Side-chain edits to a minibinder against a YubB ferredoxin-like domain

A tyrosine sits in a loop beside the strands that form much of the binding site on this target, a YubB ferredoxin-like domain-containing protein from Bacteroidota. Elsewhere the site is rich in glutamate and aspartate.

The target sequence, which may be one domain of the protein: MANWCSNTVVFEGKPEAITQIQQLFQILKEKEEQAEEGQLPDFSDSTNGGYFFNIYWNEGDEGNFQYETKWSPNSEILRSIADRYQVDFVQDYEEMGNGIYGRATYQNGILDDVCLSDEDIEAYDFDEDTDTYHFEGETYESDCEILETLLERKLSLL

The starting design, a 93-residue minibinder: SLSPMHKQVKRDLKRLLQMFMKHLGFRVKYLPSEKPDVIVAEVTNKKGEIFDYNIRLTQHGDKFSAVLTSSNPNPKATKFILDFLKLFLKPYQ

Co-folded model of the target and the binder:
């Protein structure tokens, strides 16, 4: 059974390009539903996978997608999409079963992928007796806010 | 008390929901709950308006179901949380 990596992406560009990307993701979603299997754009290199599963977006929020990938994020596939339509993107991704939490940013043709290390994640503790997390003297009901803080700090160091 | 599987499913649900809601412009804050099978959440939109939700996550052997309730809902947040729960629980059907 594959570990599912959860992804969000926001594409930024000219409105015409964002509309084309929305149409692309509509096609991918329709094909996934029909074939019941992950999808790639026809123009993508399939050698390293990166198939889109469970694609979702809110009505009216063009260029903003949620989806899953097997094991790891698919930022190289997103880069191929961005290059084809001449847009930028920000991808957030998470698979905490294997300690994967990060952000890939594609701007001006440069992909910058920042992922938390094991050392970063060791900055907080899980208390299994109370089912809570402890970070910097505070208690949390979920580690999501902690992970966001850690990632934001890492990103601020460039 | 909840089984280990129930606790793990609850933790995964909370983390993923918070991540996806943030992408949609909603901040989720979880509050302590008096009932271990109920997740208590405050959802804040970009305008700072606060909405409240409870998710009751019930275990039936290896299967799970969820019931979403709210006394002060936001239509967009409600629709998404329902869609999210359907997809998240699919492996446990």
């Amino acid at each position: 059974m594959a570990n599912w990596c959860s992804n969000t992406v926001v594409f930024e560009g000219k409105p015409e390009a964002i509309t084309q990307i929305q149409q692309l993701f509509q096609i991918l979603k329709e094909k996934e539903e029909q074939a019941e299997e992950g999808q790639l754009p026809d123009f993508s290199d399939s050698t390293n996978g990166g198939y889109f599963f469970n694609i979702y977006w809110n009505e009216g929020d063009e260029g903003n997608f949620q989806y899953e990938t097997k094991w790891s994020p698919n930022s190289e596939i997103l880069r191929s999409i961005a290059d084809r339509y001449q847009v930028d993107f920000v991808q957030d991704y998470e698979e905490m079963g294997n300690g994967i939490y990060g952000r890939a940013t594609y701007q001006n043709g440069i992909l910058d992928d920042v992922c938390l290390s094991d050392e970063d994640i060791e900055a907080y503790d899980f208390d299994e007796d109370t089912d809570t997390y402890h970070f910097e003297g505070e208690t949390y009901e979920s580690d999501c806010e902690i992970l966001e803080t850690l990632l934001e700090r890492k990103l601020s160091l460039l | 008390s909840l089984s280990p599987m129930h606790k793990q499913v609850k933790r995964d649900l909370k983390r993923l929901l918070q991540m996806f809601m943030k992408h949609l412009g909603f901040r989720v804050k979880y509050l302590p709950s008096e009932k271990p099978d109920v997740i208590v959440a405050e959802v804040t939109n970009k305008k700072g308006e606060i909405f409240d939700y409870n998710i009751r996550l019930t275990q039936h052997g290896d299967k799970f179901s969820a019931v979403l309730t709210s006394s002060n809902p936001n239509p967009k947040a409600t629709k998404f949380i329902l869609d999210f729960l359907k997809l998240f629980l699919k492996p446990y059907q």

All structures and changes in binding described here are computed predictions, not experimental observations.

The binder lays its first helix across the site, with support from its second helix, its first strand and the loop after that strand. Each trial makes an edit to the working design, meaning the best design so far, and is judged against it. An edit is carried forward only if it brings a predicted gain.

Trial 1 makes F20Y in the first helix, where the phenylalanine rests against target S6, T8 and Q66 and its backbone hydrogen-bonds to Q66. Predicted affinity decreases. The tyrosine hydrogen-bonds to target Y56 but leaves S6 and T8, and binder H23 loses its hydrogen bonds to target V9 and Q66. Accommodating the hydroxyl may disturb more than the new bond repays.

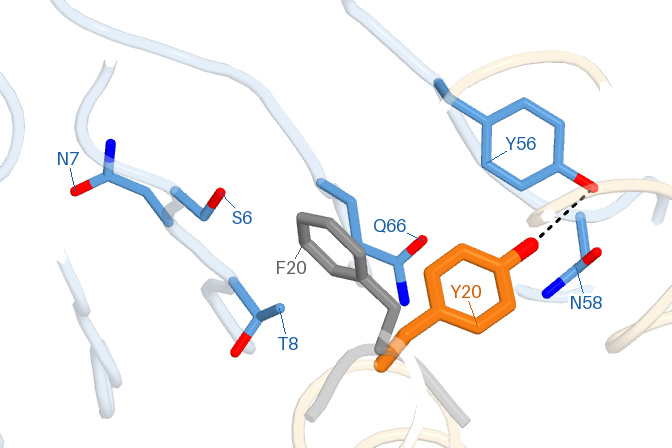
F20Y near target S6, T8, Y56 and Q66, with the old side chain gray, the new one orange and target residues blue. In every panel, a dashed line is a polar contact in that particular model; the text follows the consensus of the predictions, so the two can differ.

Trial 2 tries R15W on the same helix. The arginine lies against target M96 and forms a salt bridge with E94. The variant is a poorer predicted binder. Tryptophan reaches target Y101, C144 and L147 and hydrogen-bonds to D143, but the salt bridge goes and binder F20 slips off target S6 and T8. The bulky ring probably shifts how the helix sits.

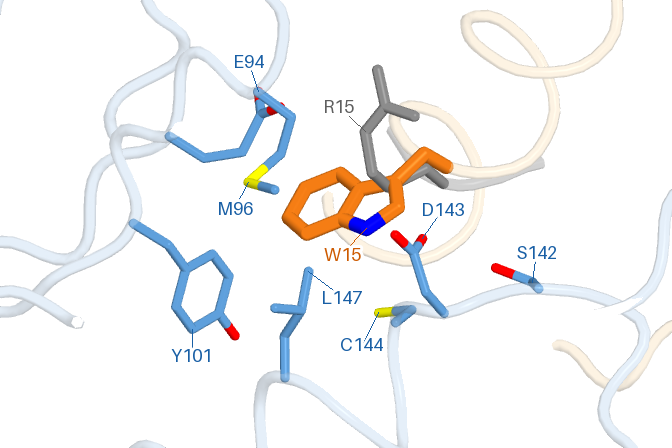
R15W among target E94, M96, Y101, D143, C144 and L147.

Trial 3 is H23D, farther along that helix. The histidine touches target T8, N64, F65 and Q66, with hydrogen bonds to Q66 and the V9 backbone. The edit is expected to reduce affinity. Aspartate keeps only the T8 contact and a hydrogen bond to Q66. A short, charged side chain likely covers this patch poorly and is costly to strip of water.

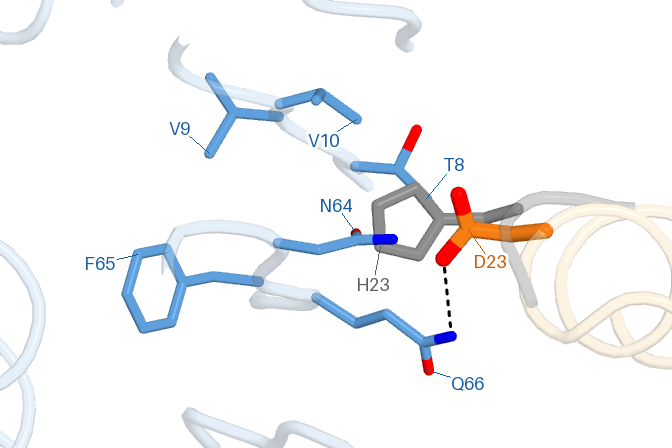
H23D with target T8, V9, N64, F65 and Q66.

Trial 4 makes F20N, replacing the ring that meets target S6, T8 and Q66 with a small amide. The result is a predicted loss. Asparagine holds on to Q66 alone, and binder H23 loses its contact with target F65 and its hydrogen bond to Q66. The amide seems too small to fill the space the ring leaves.

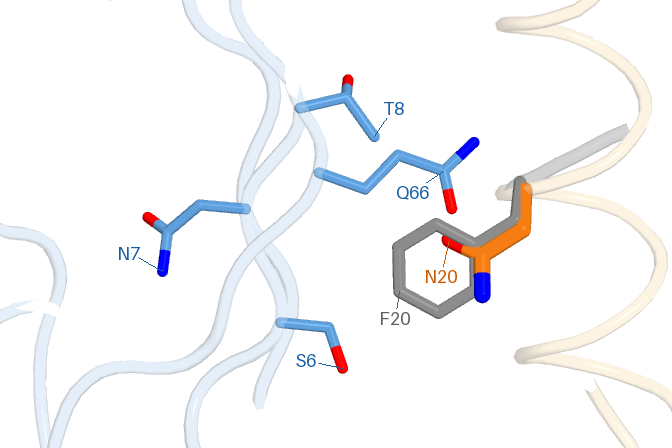
F20N beside target S6, N7, T8 and Q66.

Trial 5 moves to the loop after the binder's first strand with P32H. The proline leans on target E141. Predicted affinity is about the same, so proline stays. Histidine only grazes E141, while binder L87 picks up a contact with target N54. The proline's contact may contribute little.

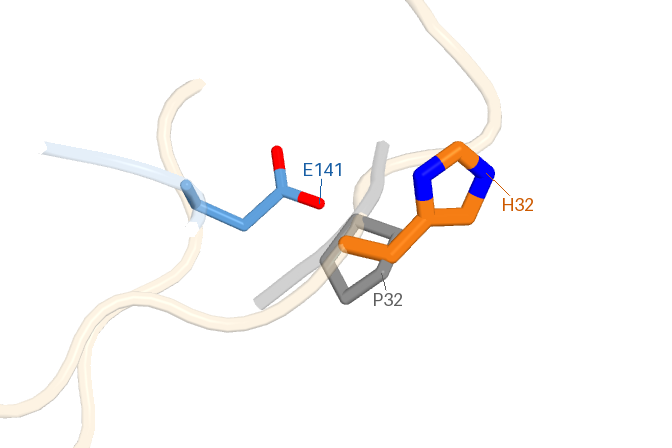
P32H next to target E141.

Trial 6 reverses a charge in the first helix with K22E. The lysine forms a salt bridge with target E148 but also lies near the positive R103. There is no clear predicted gain or loss. Glutamate now sits close to the negative E148, while binder K10 gains a salt bridge with target D131. The changes may offset one another, or the original pairing may be worth little.

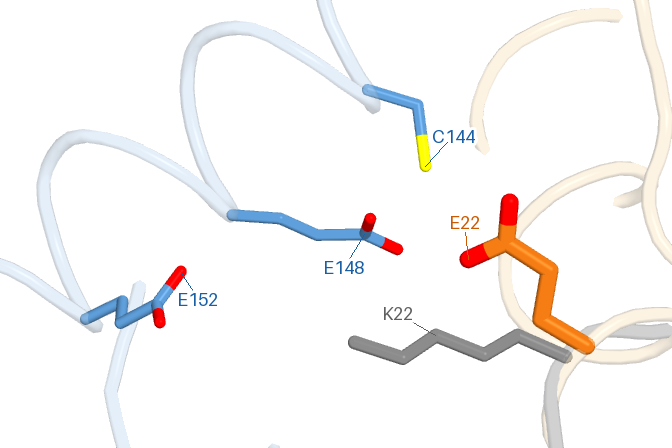
K22E with target C144, E148 and E152.

Trial 7 makes D83A in the second helix, where the aspartate touches and hydrogen-bonds to Y56, the target's loop tyrosine. The variant is expected to be a stronger binder and becomes the working design. Alanine still touches Y56, binder F20 moves from target S6 and T8 onto Y56, and binder F80 reaches target N58. The tyrosine plausibly prefers nonpolar neighbors to a partly buried charge, even one that offers a hydrogen bond.

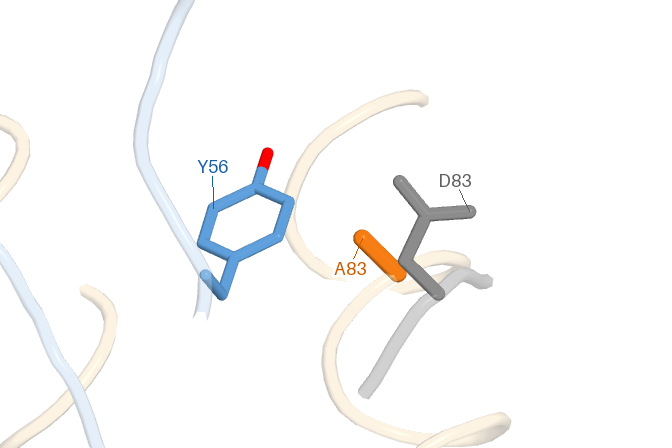
D83A beside target Y56.

Trial 8 introduces L16R in the first helix, where the leucine makes only glancing contact with target S6 and E94. Predicted affinity increases, and the edit joins D83A in the working design. Arginine lies against target W4, hydrogen-bonds to its backbone and to S6, and forms a salt bridge with E68. Its length and positive tip appear to engage polar groups that leucine cannot use.

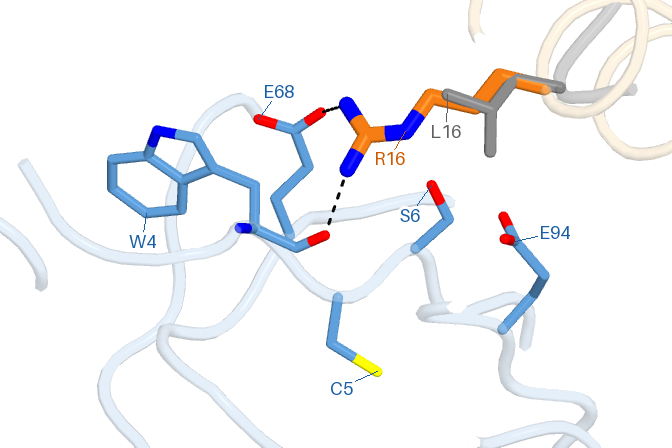
L16R among target W4, S6, E68 and E94.

Trial 9 is R15L. In the working design this arginine touches target E94, M96 and C144 and forms salt bridges with E94 and D143. Predicted affinity holds level, and arginine is retained. Leucine keeps the packing and adds target L147, without any salt bridge. Nonpolar contact may make up for the lost charge pairs when the side chain is more compact than tryptophan.

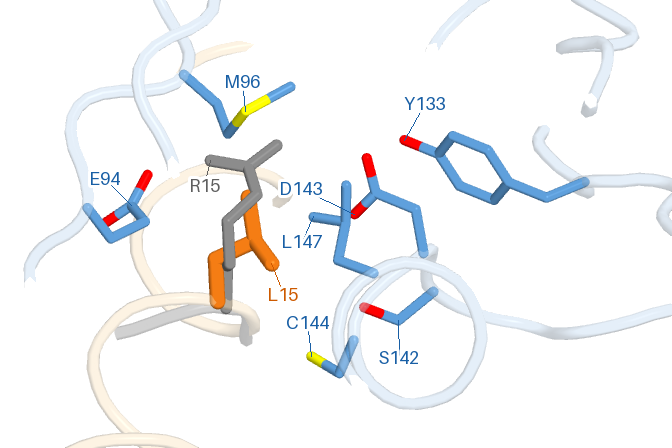
R15L with target E94, M96, D143, C144 and L147.

Trial 10 tries H23L, with the histidine now resting on target T8 and Q66. The variant is a comparable predicted binder and is set aside. Leucine touches both and extends to target N64 and F65. Taken with the aspartate result, this suggests that covering the patch with an uncharged side chain matters more than hydrogen bonding to it.

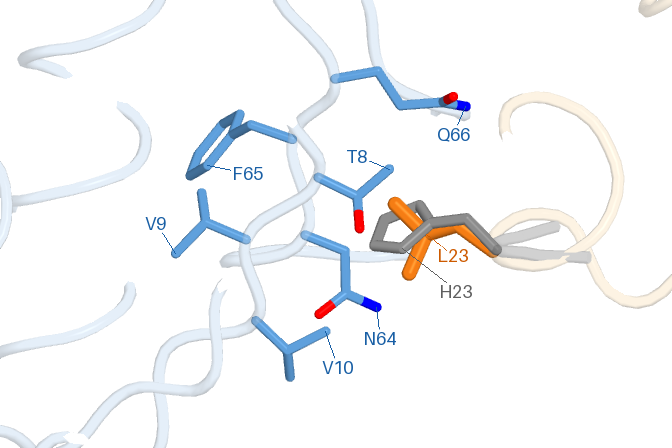
H23L near target T8, N64, F65 and Q66.

Trial 11 makes F20Q, where the ring now lies against target Y56 and Q66. This design is expected to be a weaker binder. Glutamine keeps Q66 and hydrogen-bonds to target S6, but it leaves Y56, and binder M19 loses target S6, N7 and T8. As with asparagine, an amide seems a poor substitute for the face of a ring.

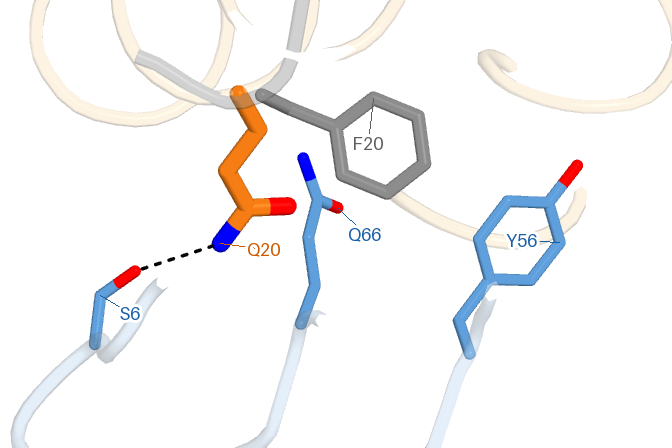
F20Q with target S6, Y56 and Q66.

Trial 12 puts P32Y at the loop proline that touches target E141. Predicted affinity hardly moves, and the working design stands. Tyrosine merely brushes E141, as histidine does, so a larger ring apparently finds nothing more to hold here.

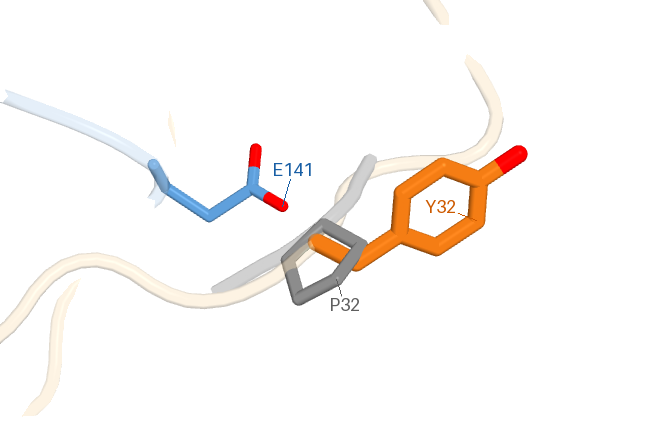
P32Y beside target E141.

Trial 13 edits the neighboring loop position with L31K. The leucine is only just in contact with target E141. The edit is expected to leave affinity much as it is, and it is not kept. Lysine is just as marginal and forms no salt bridge. An opposite charge nearby probably helps little unless the geometry lets the groups pair.

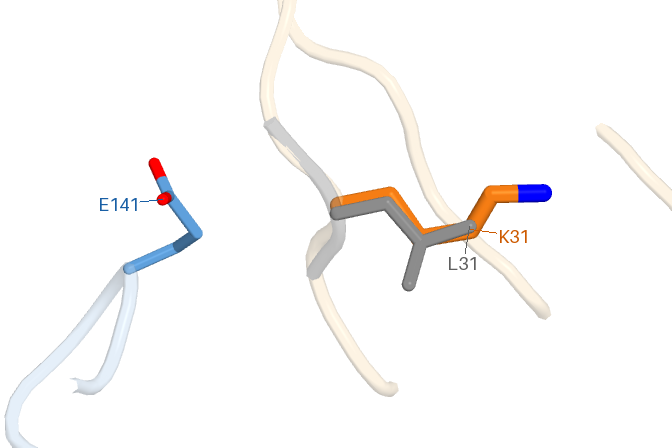
L31K next to target E141.

Trial 14 is K22F, at the lysine that lies along target E148 and pairs with its charge. Predicted affinity decreases sharply. Phenylalanine scarcely reaches E148, and binder M19 loses target S6, N7 and T8. The missing salt bridge is an unlikely explanation by itself, since glutamate is tolerated here. A bulky nonpolar ring may suit these charged surroundings badly, though the contacts do not fully explain the size of the drop.

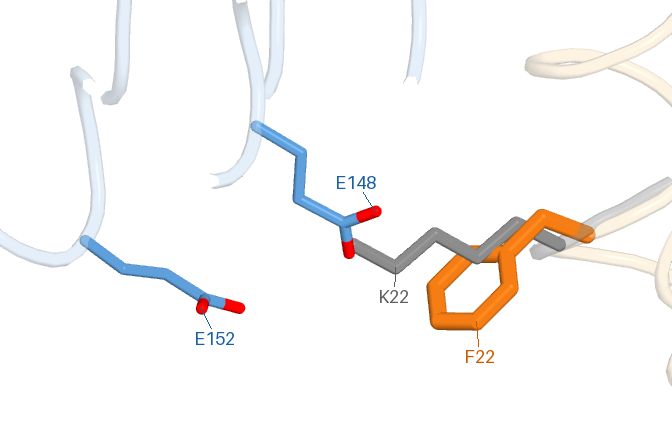
K22F with target E148 and E152.

Trial 15 makes Y30I in the first strand, where the tyrosine now touches target S142. The edit is expected to enhance affinity and is carried forward with L16R+D83A. Isoleucine rests on target E141 instead, and binder R16 gains a salt bridge with target E94 and a hydrogen bond to its backbone. A smaller, beta-branched residue suits a strand and may let the first helix settle more favorably.

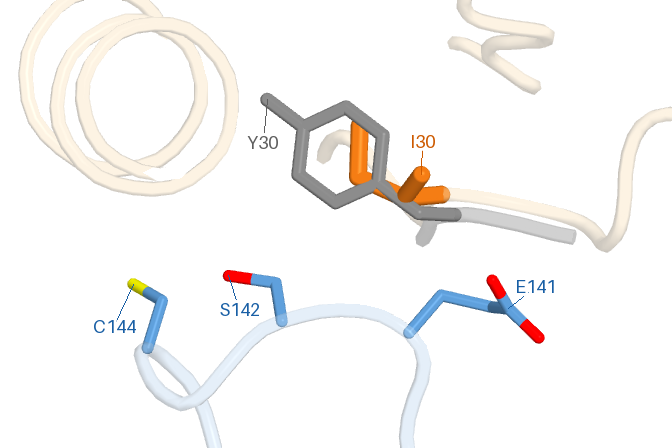
Y30I near target E141, S142 and C144.

Trial 16 tries L24F in the first helix, where the leucine contacts target Y56. The variant is expected to bind about as well, so leucine remains. Phenylalanine spreads over target Y56, W57, N58 and Q66, but binder F20 loses its backbone hydrogen bond to Q66 and binder H23 no longer rests on that residue. The added surface seems to be traded against existing contacts.

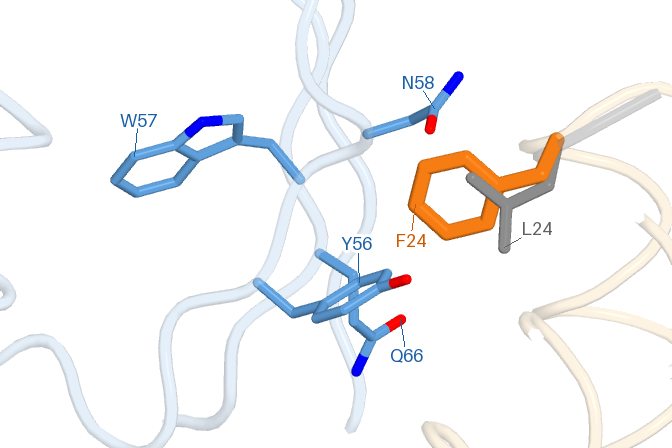
L24F among target Y56, W57, N58 and Q66.

Trial 17 is F20H, at the ring that contacts target Y56 and Q66. Predicted affinity is essentially unchanged, and phenylalanine stays. Histidine preserves both contacts and the backbone hydrogen bond to Q66, and adds a side-chain bond to Q66. Set against tyrosine and the amides, it suggests that this position suits a flat ring no larger than phenylalanine.

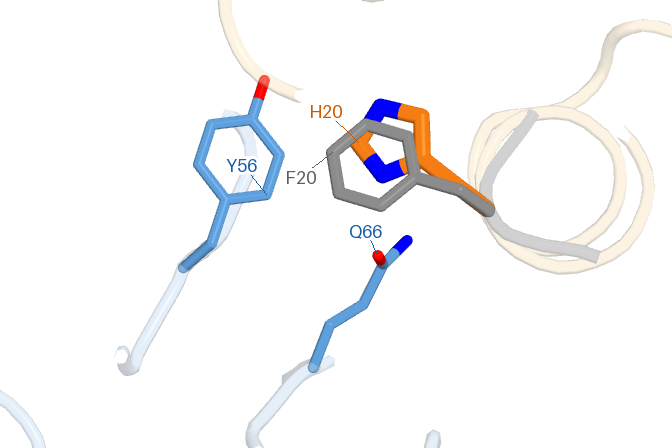
F20H beside target Y56 and Q66.

Trial 18 makes P91L in the loop near the binder's C-terminus, where the proline skims target W4. The variant is neither a better nor a poorer predicted binder, and it is not adopted. Leucine makes fuller contact with target W4 and E68, while binder R16 trades its hydrogen bond to the target E94 backbone for one to S6. Extra packing at this edge appears to bring no net benefit.

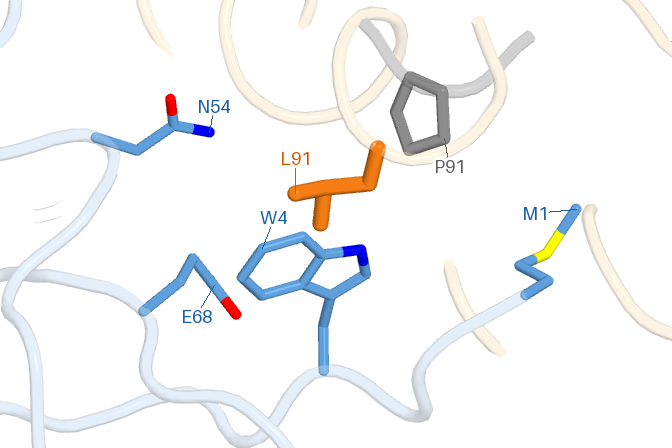
P91L with target M1, W4, N54 and E68.

The best design overall carries L16R+Y30I+D83A. It is a far better predicted binder than the start, and its interface is modelled with confidence.

Its sequence: SLSPMHKQVKRDLKRRLQMFMKHLGFRVKILPSEKPDVIVAEVTNKKGEIFDYNIRLTQHGDKFSAVLTSSNPNPKATKFILAFLKLFLKPYQ

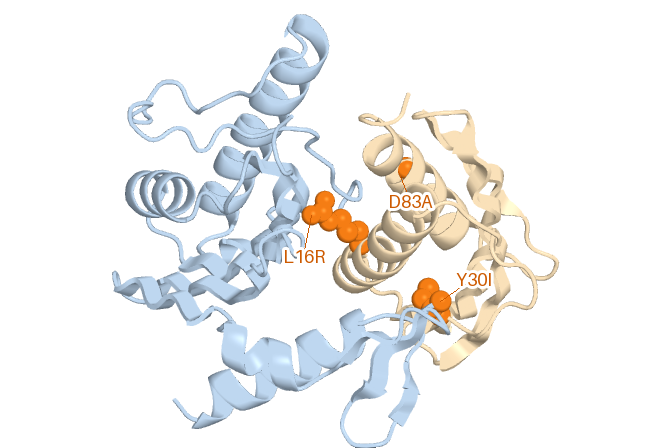
The whole final complex, with the target pale blue, the binder pale orange and the side chains of L16R+Y30I+D83A as orange spheres.

The predictions favor a binder whose first helix presents long, positive side chains to the target's acidic groups. Arginine at binder position 16 reaches target E68, E94 and the W4 backbone, while binder R11 pairs with target D131 and binder R15 with target E94 and D143. Not every charge pair looks essential: position 15 also accepts leucine, and position 22 takes either lysine or glutamate.

Around target Y56 and Q66, the predictions favor close, largely uncharged packing. On the binder, that means phenylalanine or histidine at 20, histidine or leucine at 23, leucine or phenylalanine at 24, and alanine over aspartate at 83. Near target E141, they prefer isoleucine to tyrosine at binder position 30.

The choices predicted to cost affinity are tryptophan at 15, tyrosine or an amide at 20, aspartate at 23 and, above all, phenylalanine at 22. The substitutions tried at binder loop positions 31, 32 and 91 make little predicted difference.